Side-chain requirements of a minibinder for PTS sugar transporter subunit IIA

The chosen site on bacterial PTS sugar transporter subunit IIA posed a mixed chemical problem. Leucine, isoleucine, valine and methionine side chains lay among arginines, lysine and histidines, so a binder had to cover nonpolar surface while accommodating nearby charged and polar groups. All structures and binding effects described here were predicted by computation, and none was measured.

Target sequence: MRLAELLSPKQIKVPLQNRQKIEVIEELIDVLVAARQITDKTKALNAVLEREKIMTTGVGDGVAIPHGRIDKLTKVVASLGISGHDIDFDAIDGKPVRIVFLILAPSNEIGPHLKALSRVSRLLSKDSLREKLLGAKTPHQAFQILEAEEKEYFQ

Starting binder sequence: MSKVKEYDLNPDLTVKKRKIGDVIEFEVFDKESGKKVLTLRIYKDDNVSVEVTDSKYSDERKALLVLEEVIVKYYPRQ

The two are predicted to dock like this:
Amino acid sequence: MRLAELLSPKQIKVPLQNRQKIEVIEELIDVLVAARQITDKTKALNAVLEREKIMTTGVGDGVAIPHGRIDKLTKVVASLGISGHDIDFDAIDGKPVRIVFLILAPSNEIGPHLKALSRVSRLLSKDSLREKLLGAKTPHQAFQILEAEEKEYFQ
Amino acid sequence: MSKVKEYDLNPDLTVKKRKIGDVIEFEVFDKESGKKVLTLRIYKDDNVSVEVTDSKYSDERKALLVLEEVIVKYYPRQ
């Protein structure tokens, strides 16, 4: 499973409009609803926010990976947002966030969820990818950057 | 042989990280008992395997929360 298979340009927001954690999470869930990847906004938002309360998913270096599990999914889905402004995400390194990769997974399967999270975490840990994504001006550019990076590392 | 790195995951748990060939292995330990409760292995293609070694973590939801935190915090770090 590739990250480029979890999302399309329709699931990417460039630029993100909101600057606060909860509003950004909601904005990215709205992207998934608009792209017809999920139907129940309230369940998705609640799942991600409840997980966020346990521990911030602002993982450092300007990146957050908010995530949750919901019942009516048959596969992992994702949305990606790139911000032109600092987002207050309460990240573990105390720095603001500008790249937010949201993941929703089926509640009945652990494997696909953990695989997606592992891959996103590894790719977004790379300085060069983060800098390329921050320079993207459109969802299509961001998608192409992500797709190219994943092909280079996985064959 | 890879170096073992140890992390203080939360008030109850510690994590040992090691690289074994192309596999990244995380062993999660209960601080109070000193016993290993979970093992997470992440393979070269980011596939994962999970081994539960304490009945407190046989509950999928509880185990998942720990595994997610380990991955997000420590998998890409050196």
């Amino acid at each position: 499973m590739r990250l480029a298979e979890l999302l399309s340009p329709k699931q990417i927001k460039v630029p993100l409009q909101n600057r606060q954690k909860i509003e950004v999470i909601e904005e990215l869930i709205d992207v998934l609803v608009a792209a017809r990847q999920i139907t129940d906004k309230t369940k998705a938002l609640n799942a991600v926010l409840e997980r966020e309360k346990i521990m911030t998913t602002g993982v450092g270096d300007g990146v957050a990976i908010p995530h949750g599990r919901i019942d009516k999914l048959t596969k992992v889905v994702a949305s990606l947002g790139i911000s032109g402004h600092d987002i207050d995400f309460d990240a573990i390194d105390g720095k603001p966030v500008r790249i937010v990769f949201l993941i929703l997974a089926p509640s009945n399967e652990i494997g696909p969820h953990l695989k997606a999270l592992s891959r996103v975490s590894r790719l977004l840990s790379k300085d060069s990818l983060r800098e390329k994504l921050l320079g993207a001006k459109t969802p299509h550019q961001a998608f192409q950057i992500l797709e190219a990076e994943e092909k280079e590392y996985f064959q | 042989m890879s170096k073992v790195k140890e992390y203080d995951l939360n008030p109850d748990l510690t994590v040992k990280k090691r690289k074994i060939g192309d596999v990244i292995e995380f062993e999660v330990f209960d601080k109070e008992s000193g016993k290993k409760v979970l093992t997470l292995r992440i393979y070269k293609d980011d596939n994962v395997s999970v081994e539960v070694t304490d009945s407190k973590y046989s509950d999928e939801r509880k185990a998942l929360l720990v595994l997610e935190e380990v991955i997000v915090k420590y998998y890409p770090r050196q």

The 78-residue binder met the target through a helix, two strands and the loop between those strands. Each trial introduced one mutation into the template, meaning the best design up to that point, and was compared with it.

In the first trial, Asp12 to Glu left the binder, by prediction, as potent as the template. Neither acid made a steady target contact from this loop position, so the extra methylene had no evident role in binding. The template was unchanged.

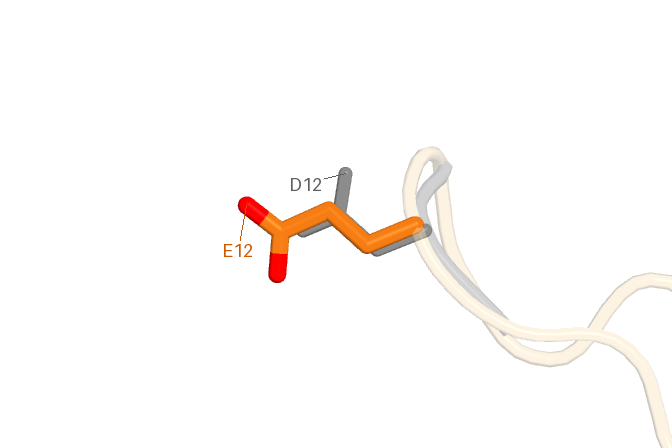
Binder Asp12 to Glu, with the old side chain gray and the new one orange; target residues, blue in close-ups, are too distant to appear. In every panel, a dashed line is a polar contact in that particular model; some don't hold up in repeat predictions, and the text doesn't count them.

The modelled interface after Val48 to Phe was less stable. From its strand, valine had rested against target Leu114, and phenylalanine reached both Leu114 and Gly111. Binder Lys73 also gained target Ile92, but binder Ile42, Asn47 and Leu64 lost their packing against target Ser118, Lys115 and Ile110, respectively. The bulky ring may have displaced its neighbors, and valine was retained.

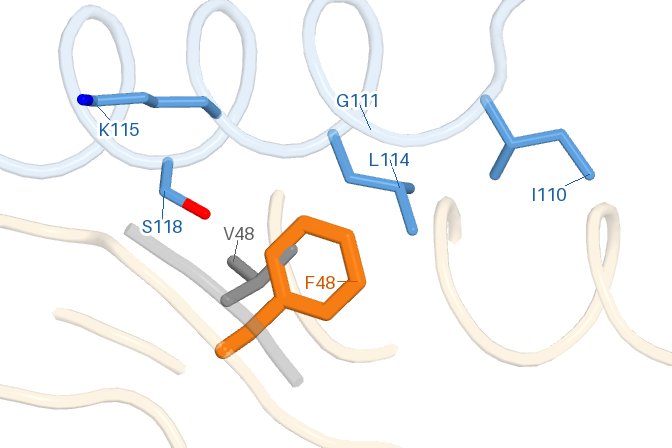
Binder Val48 to Phe, shown with target Gly111, Leu114 and Lys115.

Under Lys17 to Met, the predicted affinity rose. Neither residue touched the target steadily from this strand position, and the only change elsewhere was the loss of a hydrogen bond from binder Arg77 to the backbone of target Val59. The contacts therefore did not explain the gain. Met17 entered the template.

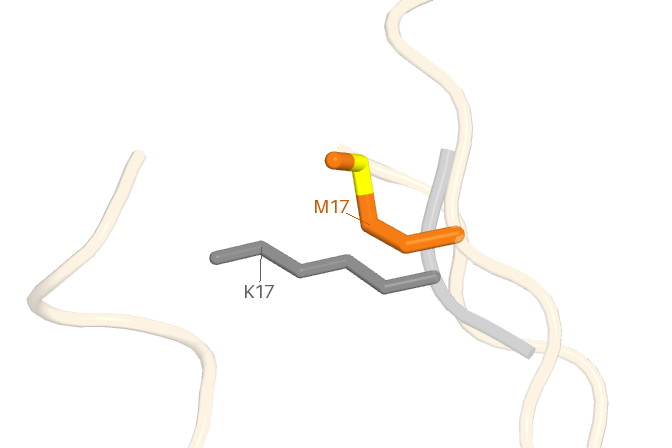
Binder Lys17 to Met, with no target residue near enough to be drawn.

The Val72 to Ile variant kept about the same computed affinity. On the binder helix, valine had contacted target Val59 and Leu117. Isoleucine held Val59 but exchanged Leu117 for Met55 and Thr57, while binder Asn47 lost its packing against target Lys115. The larger side chain apparently redistributed contact without net benefit, and it was not adopted.

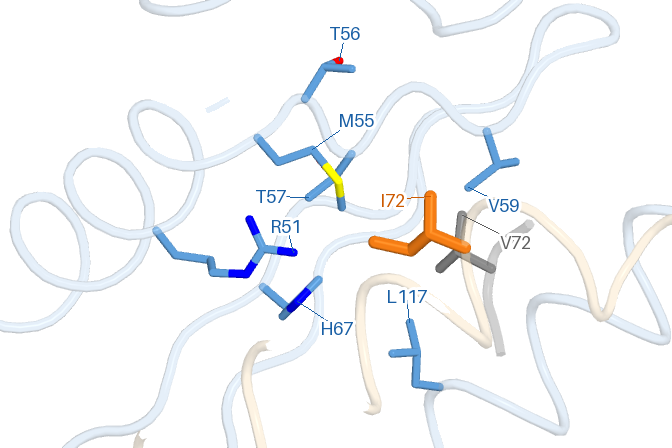
Binder Val72 to Ile, shown with target Met55, Thr57, Val59 and Leu117.

The interaction made by the Glu60 to Ser variant was predicted to lose strength. This helical glutamate had lain against target Ile110, which the short serine scarcely reached. The mutation also removed an acid that had paired with target Arg69 in the starting model. Either reach or charge could have mattered, and glutamate stayed.

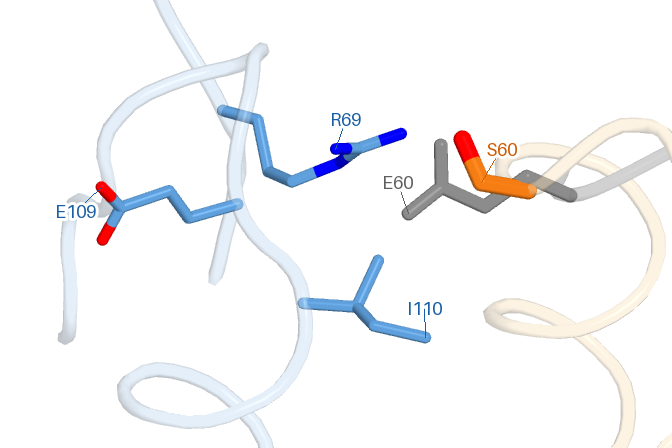
Binder Glu60 to Ser, shown with target Arg69, Glu109 and Ile110.

Upon Leu64 to Val, the complex was expected to form about as readily. Leucine had extended from the helix to target Arg69, Ile110, His113 and Leu114, whereas valine met only Ile110. The contacts did not explain this tolerance, but they cautioned against equating many neighbors with a large contribution. The template kept leucine.

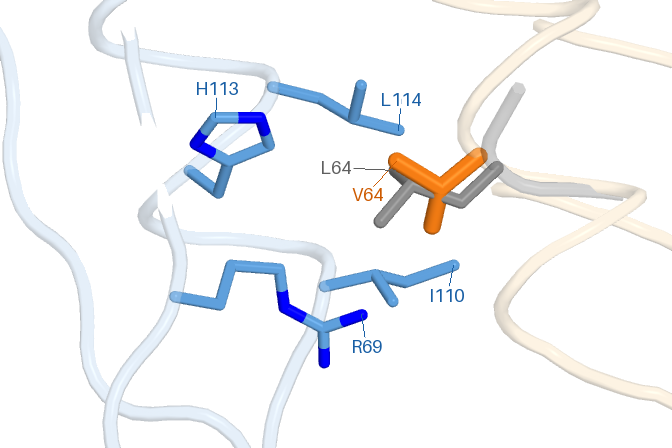
Binder Leu64 to Val, shown with target Arg69, Ile110, His113 and Leu114.

Ile71 to Asn rendered the binder far less potent in the predictions. Isoleucine had projected from the helix onto target Leu114, Leu117 and Ser118, and with asparagine the binder could not be placed reliably. An amide against two leucines would probably give up water without finding enough hydrogen-bond partners in return. The mutation was discarded.

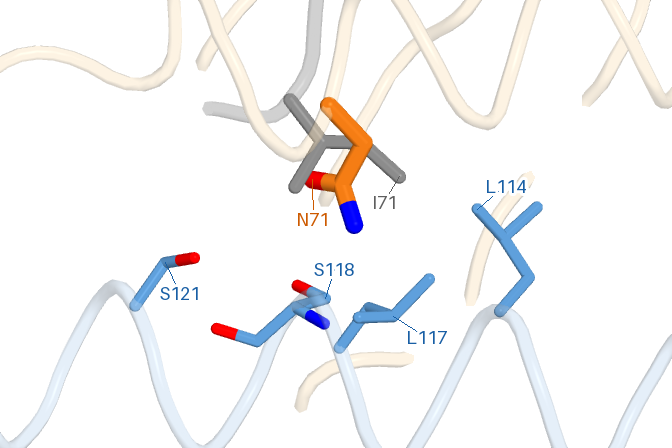
Binder Ile71 to Asn, shown with target Leu114, Leu117, Ser118 and Ser121.

After Asn47 to Ser, the interface was computed to be more stable. Asparagine, on a strand, had both touched target Lys115 and hydrogen-bonded to it. Serine kept only the packing, while nearby binder Asp45 gained a salt bridge to the same lysine. The smaller residue may have made room for this ion pair. Ser47 joined Met17 in the template.

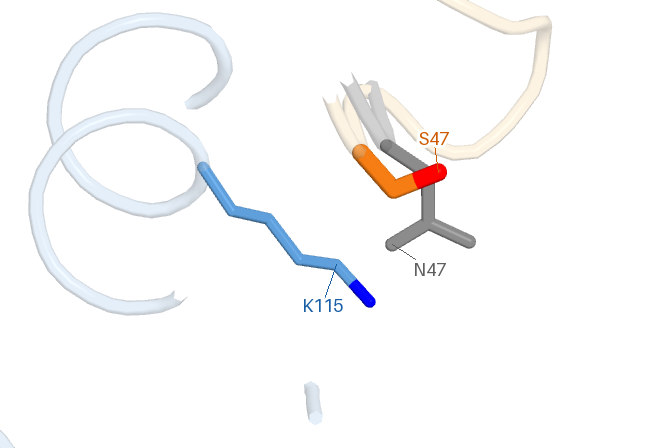
Binder Asn47 to Ser, shown with target Lys115.

Under Glu69 to Asn, the modelled affinity fell. Both residues packed from the helix against target Met55, and asparagine added a hydrogen bond to target Arg51. Among several shifts elsewhere, binder Asp45 lost its salt bridge to target Lys115, and binder Glu68 lost its hydrogen bond to target His67. Removing a negative charge near a basic surface may have outweighed the new bond. Glutamate was kept.

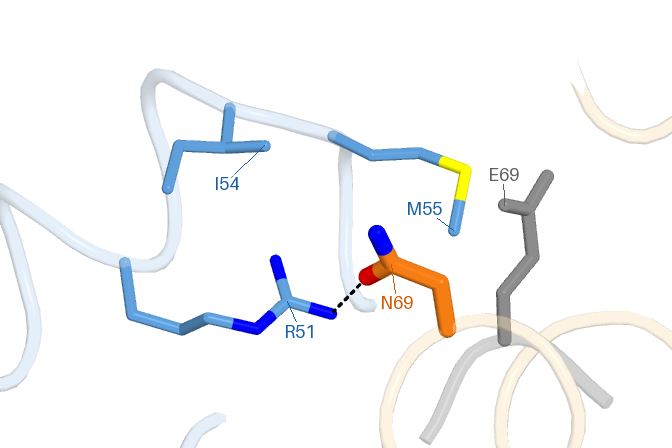
Binder Glu69 to Asn, shown with target Arg51, Ile54 and Met55.

The Val72 to Leu variant gained predicted affinity. Leucine contacted the same target residues as valine, Val59 and Leu117. Binder Tyr75 picked up target Ser121, and binder Pro76 moved from that serine to Val59. Leucine suits a helix better than valine or isoleucine, which branch next to the backbone, and it may also have fitted this nonpolar patch more closely. Leu72 was carried forward.

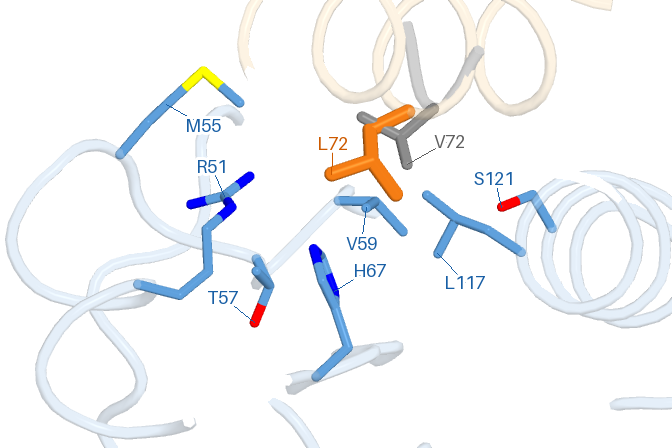
Binder Val72 to Leu, shown with target Val59, Leu117 and Ser121.

The Glu51 to Ile variant was calculated to bind with about the strength of the template. Neither side chain engaged the target steadily from this strand position, and the loss of a backbone hydrogen bond between binder Lys44 and target Tyr153 carried no evident cost. The mutation was not retained.

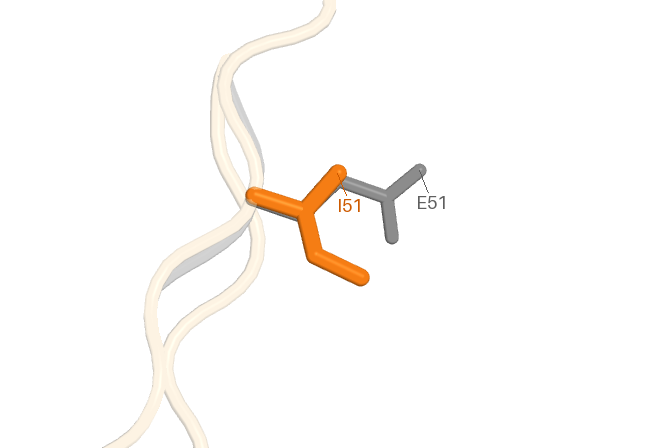
Binder Glu51 to Ile, with no target residue within drawing range.

Upon Val48 to Ser, the complex was predicted to form roughly as readily. Serine made only marginal contact with target Leu114, against which valine had packed, and contacts shifted around binder Tyr75, Pro76 and Arg77. Taken with the phenylalanine result, this suggested that excess bulk mattered more here than lost nonpolar contact. Valine remained in the template.

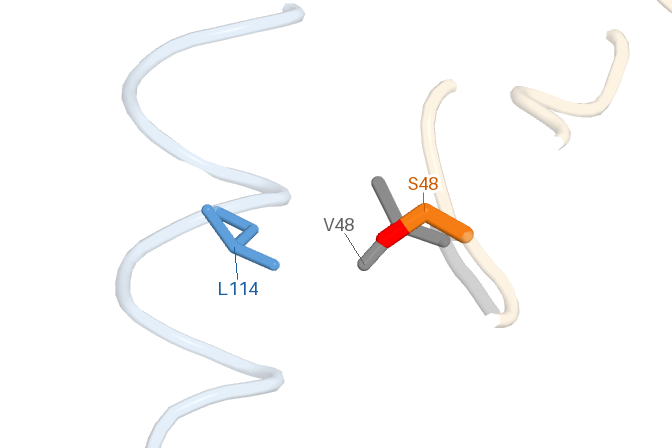
Binder Val48 to Ser, shown with target Leu114.

Leu72 to Asp was expected to make the binder much less potent. Leucine had covered target Val59 and Leu117, whereas the aspartate variant yielded no trustworthy binding arrangement. Burying a carboxylate is costly, which would explain why a site that accepted valine, isoleucine and leucine did not accept this residue. Leucine was kept.

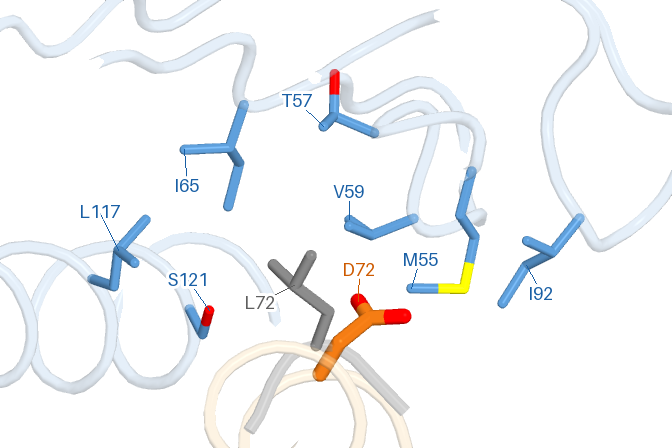
Binder Leu72 to Asp, shown with target Met55, Val59, Ile65 and Leu117.

The predicted interface after Ser47 to Gln was far less stable. Glutamine still touched target Lys115, but the salt bridge from binder Asp45 to that lysine disappeared. Binder Lys44 also lost its bond to target Tyr153, and binder Leu72 lost target Leu117. Both amides tried at position 47 thus lacked the ion pair seen with serine, suggesting that larger side chains obstructed it. Serine stayed.

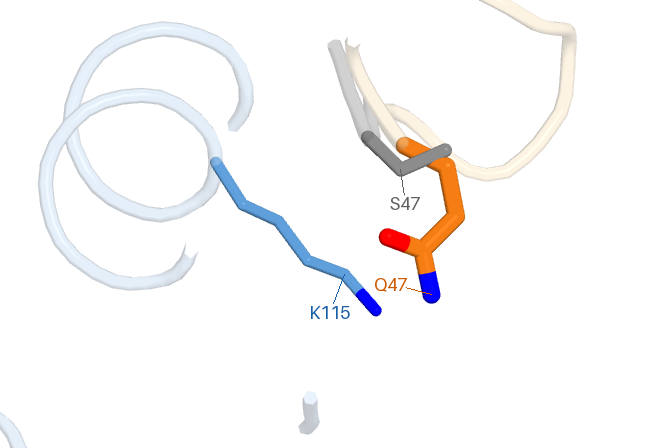
Binder Ser47 to Gln, shown with target Lys115.

Under Asp45 to Thr, the computed affinity dropped sharply. From its loop, aspartate had formed the salt bridge to target Lys115 and a backbone hydrogen bond with target Arg119, while neutral threonine only grazed them. Binder Lys44, Ser47 and Ile71 lost contacts too, and a salt bridge gained between binder Arg77 and target Asp61 did not compensate. The aspartate, which was retained, probably anchored this loop.

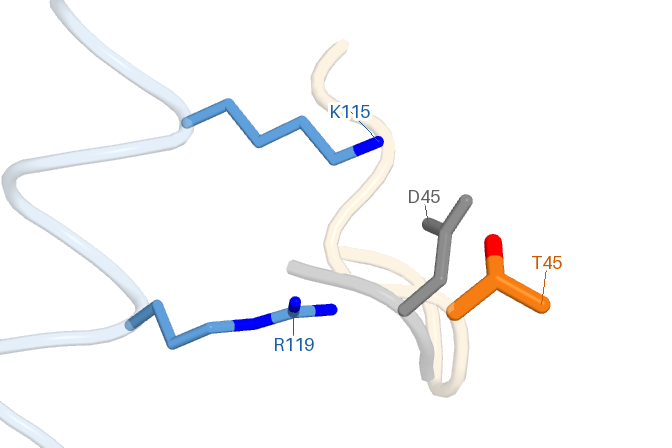
Binder Asp45 to Thr, shown with target Lys115 and Arg119.

The Glu69 to Arg variant lost affinity in the model. Arginine preserved the contact with target Met55, but binder Leu72, Tyr75 and Pro76 lost target Leu117, Ser121 and Val59, respectively, with Pro76 shifting to Ser121. Since asparagine had also kept Met55 and fared worse, the negative charge was plausibly what distinguished glutamate. The template was unchanged.

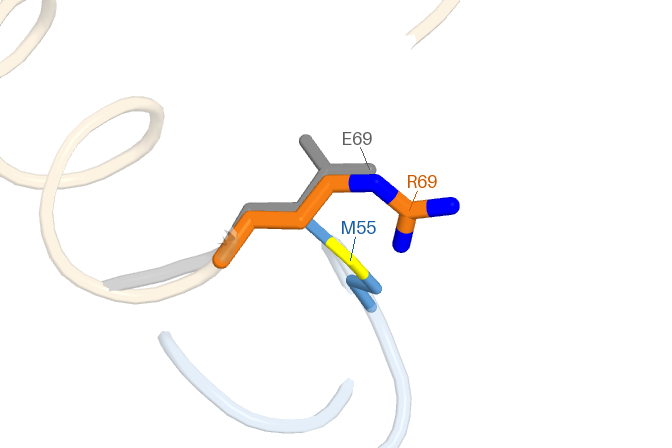
Binder Glu69 to Arg, shown with target Met55.

The best design overall combined Lys17 to Met, Asn47 to Ser and Val72 to Leu. It was predicted to bind far better than the starting design, through a confidently modelled interface.

Final binder sequence: MSKVKEYDLNPDLTVKMRKIGDVIEFEVFDKESGKKVLTLRIYKDDSVSVEVTDSKYSDERKALLVLEEVILKYYPRQ

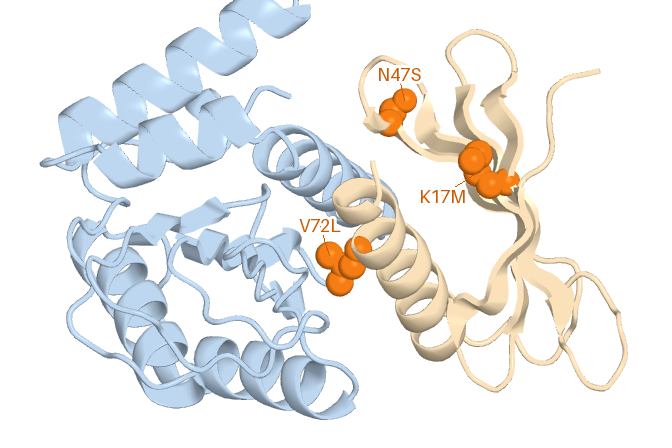
The final complex, with the target pale blue, the binder pale orange and the side chains that differ from the start as orange spheres.

The predictions favored nonpolar side chains at binder positions 71 and 72, with isoleucine against target Leu114, Leu117 and Ser118, and leucine against target Val59 and Leu117. They also favored an aspartate at position 45 to pair with target Lys115, a small serine at 47, and glutamates at 60 and 69. Binder Asp46 paired with target Arg119 and Arg122, and binder Glu68 with target Arg51, although neither was varied. Positions 48 and 64 tolerated smaller residues, and methionine was preferred to lysine at 17 for reasons the interface did not reveal. The changes to avoid, by prediction, were polar or charged groups at 71 and 72, an aromatic ring at 48, amides at 47, and loss of the acids at 45, 60 and 69.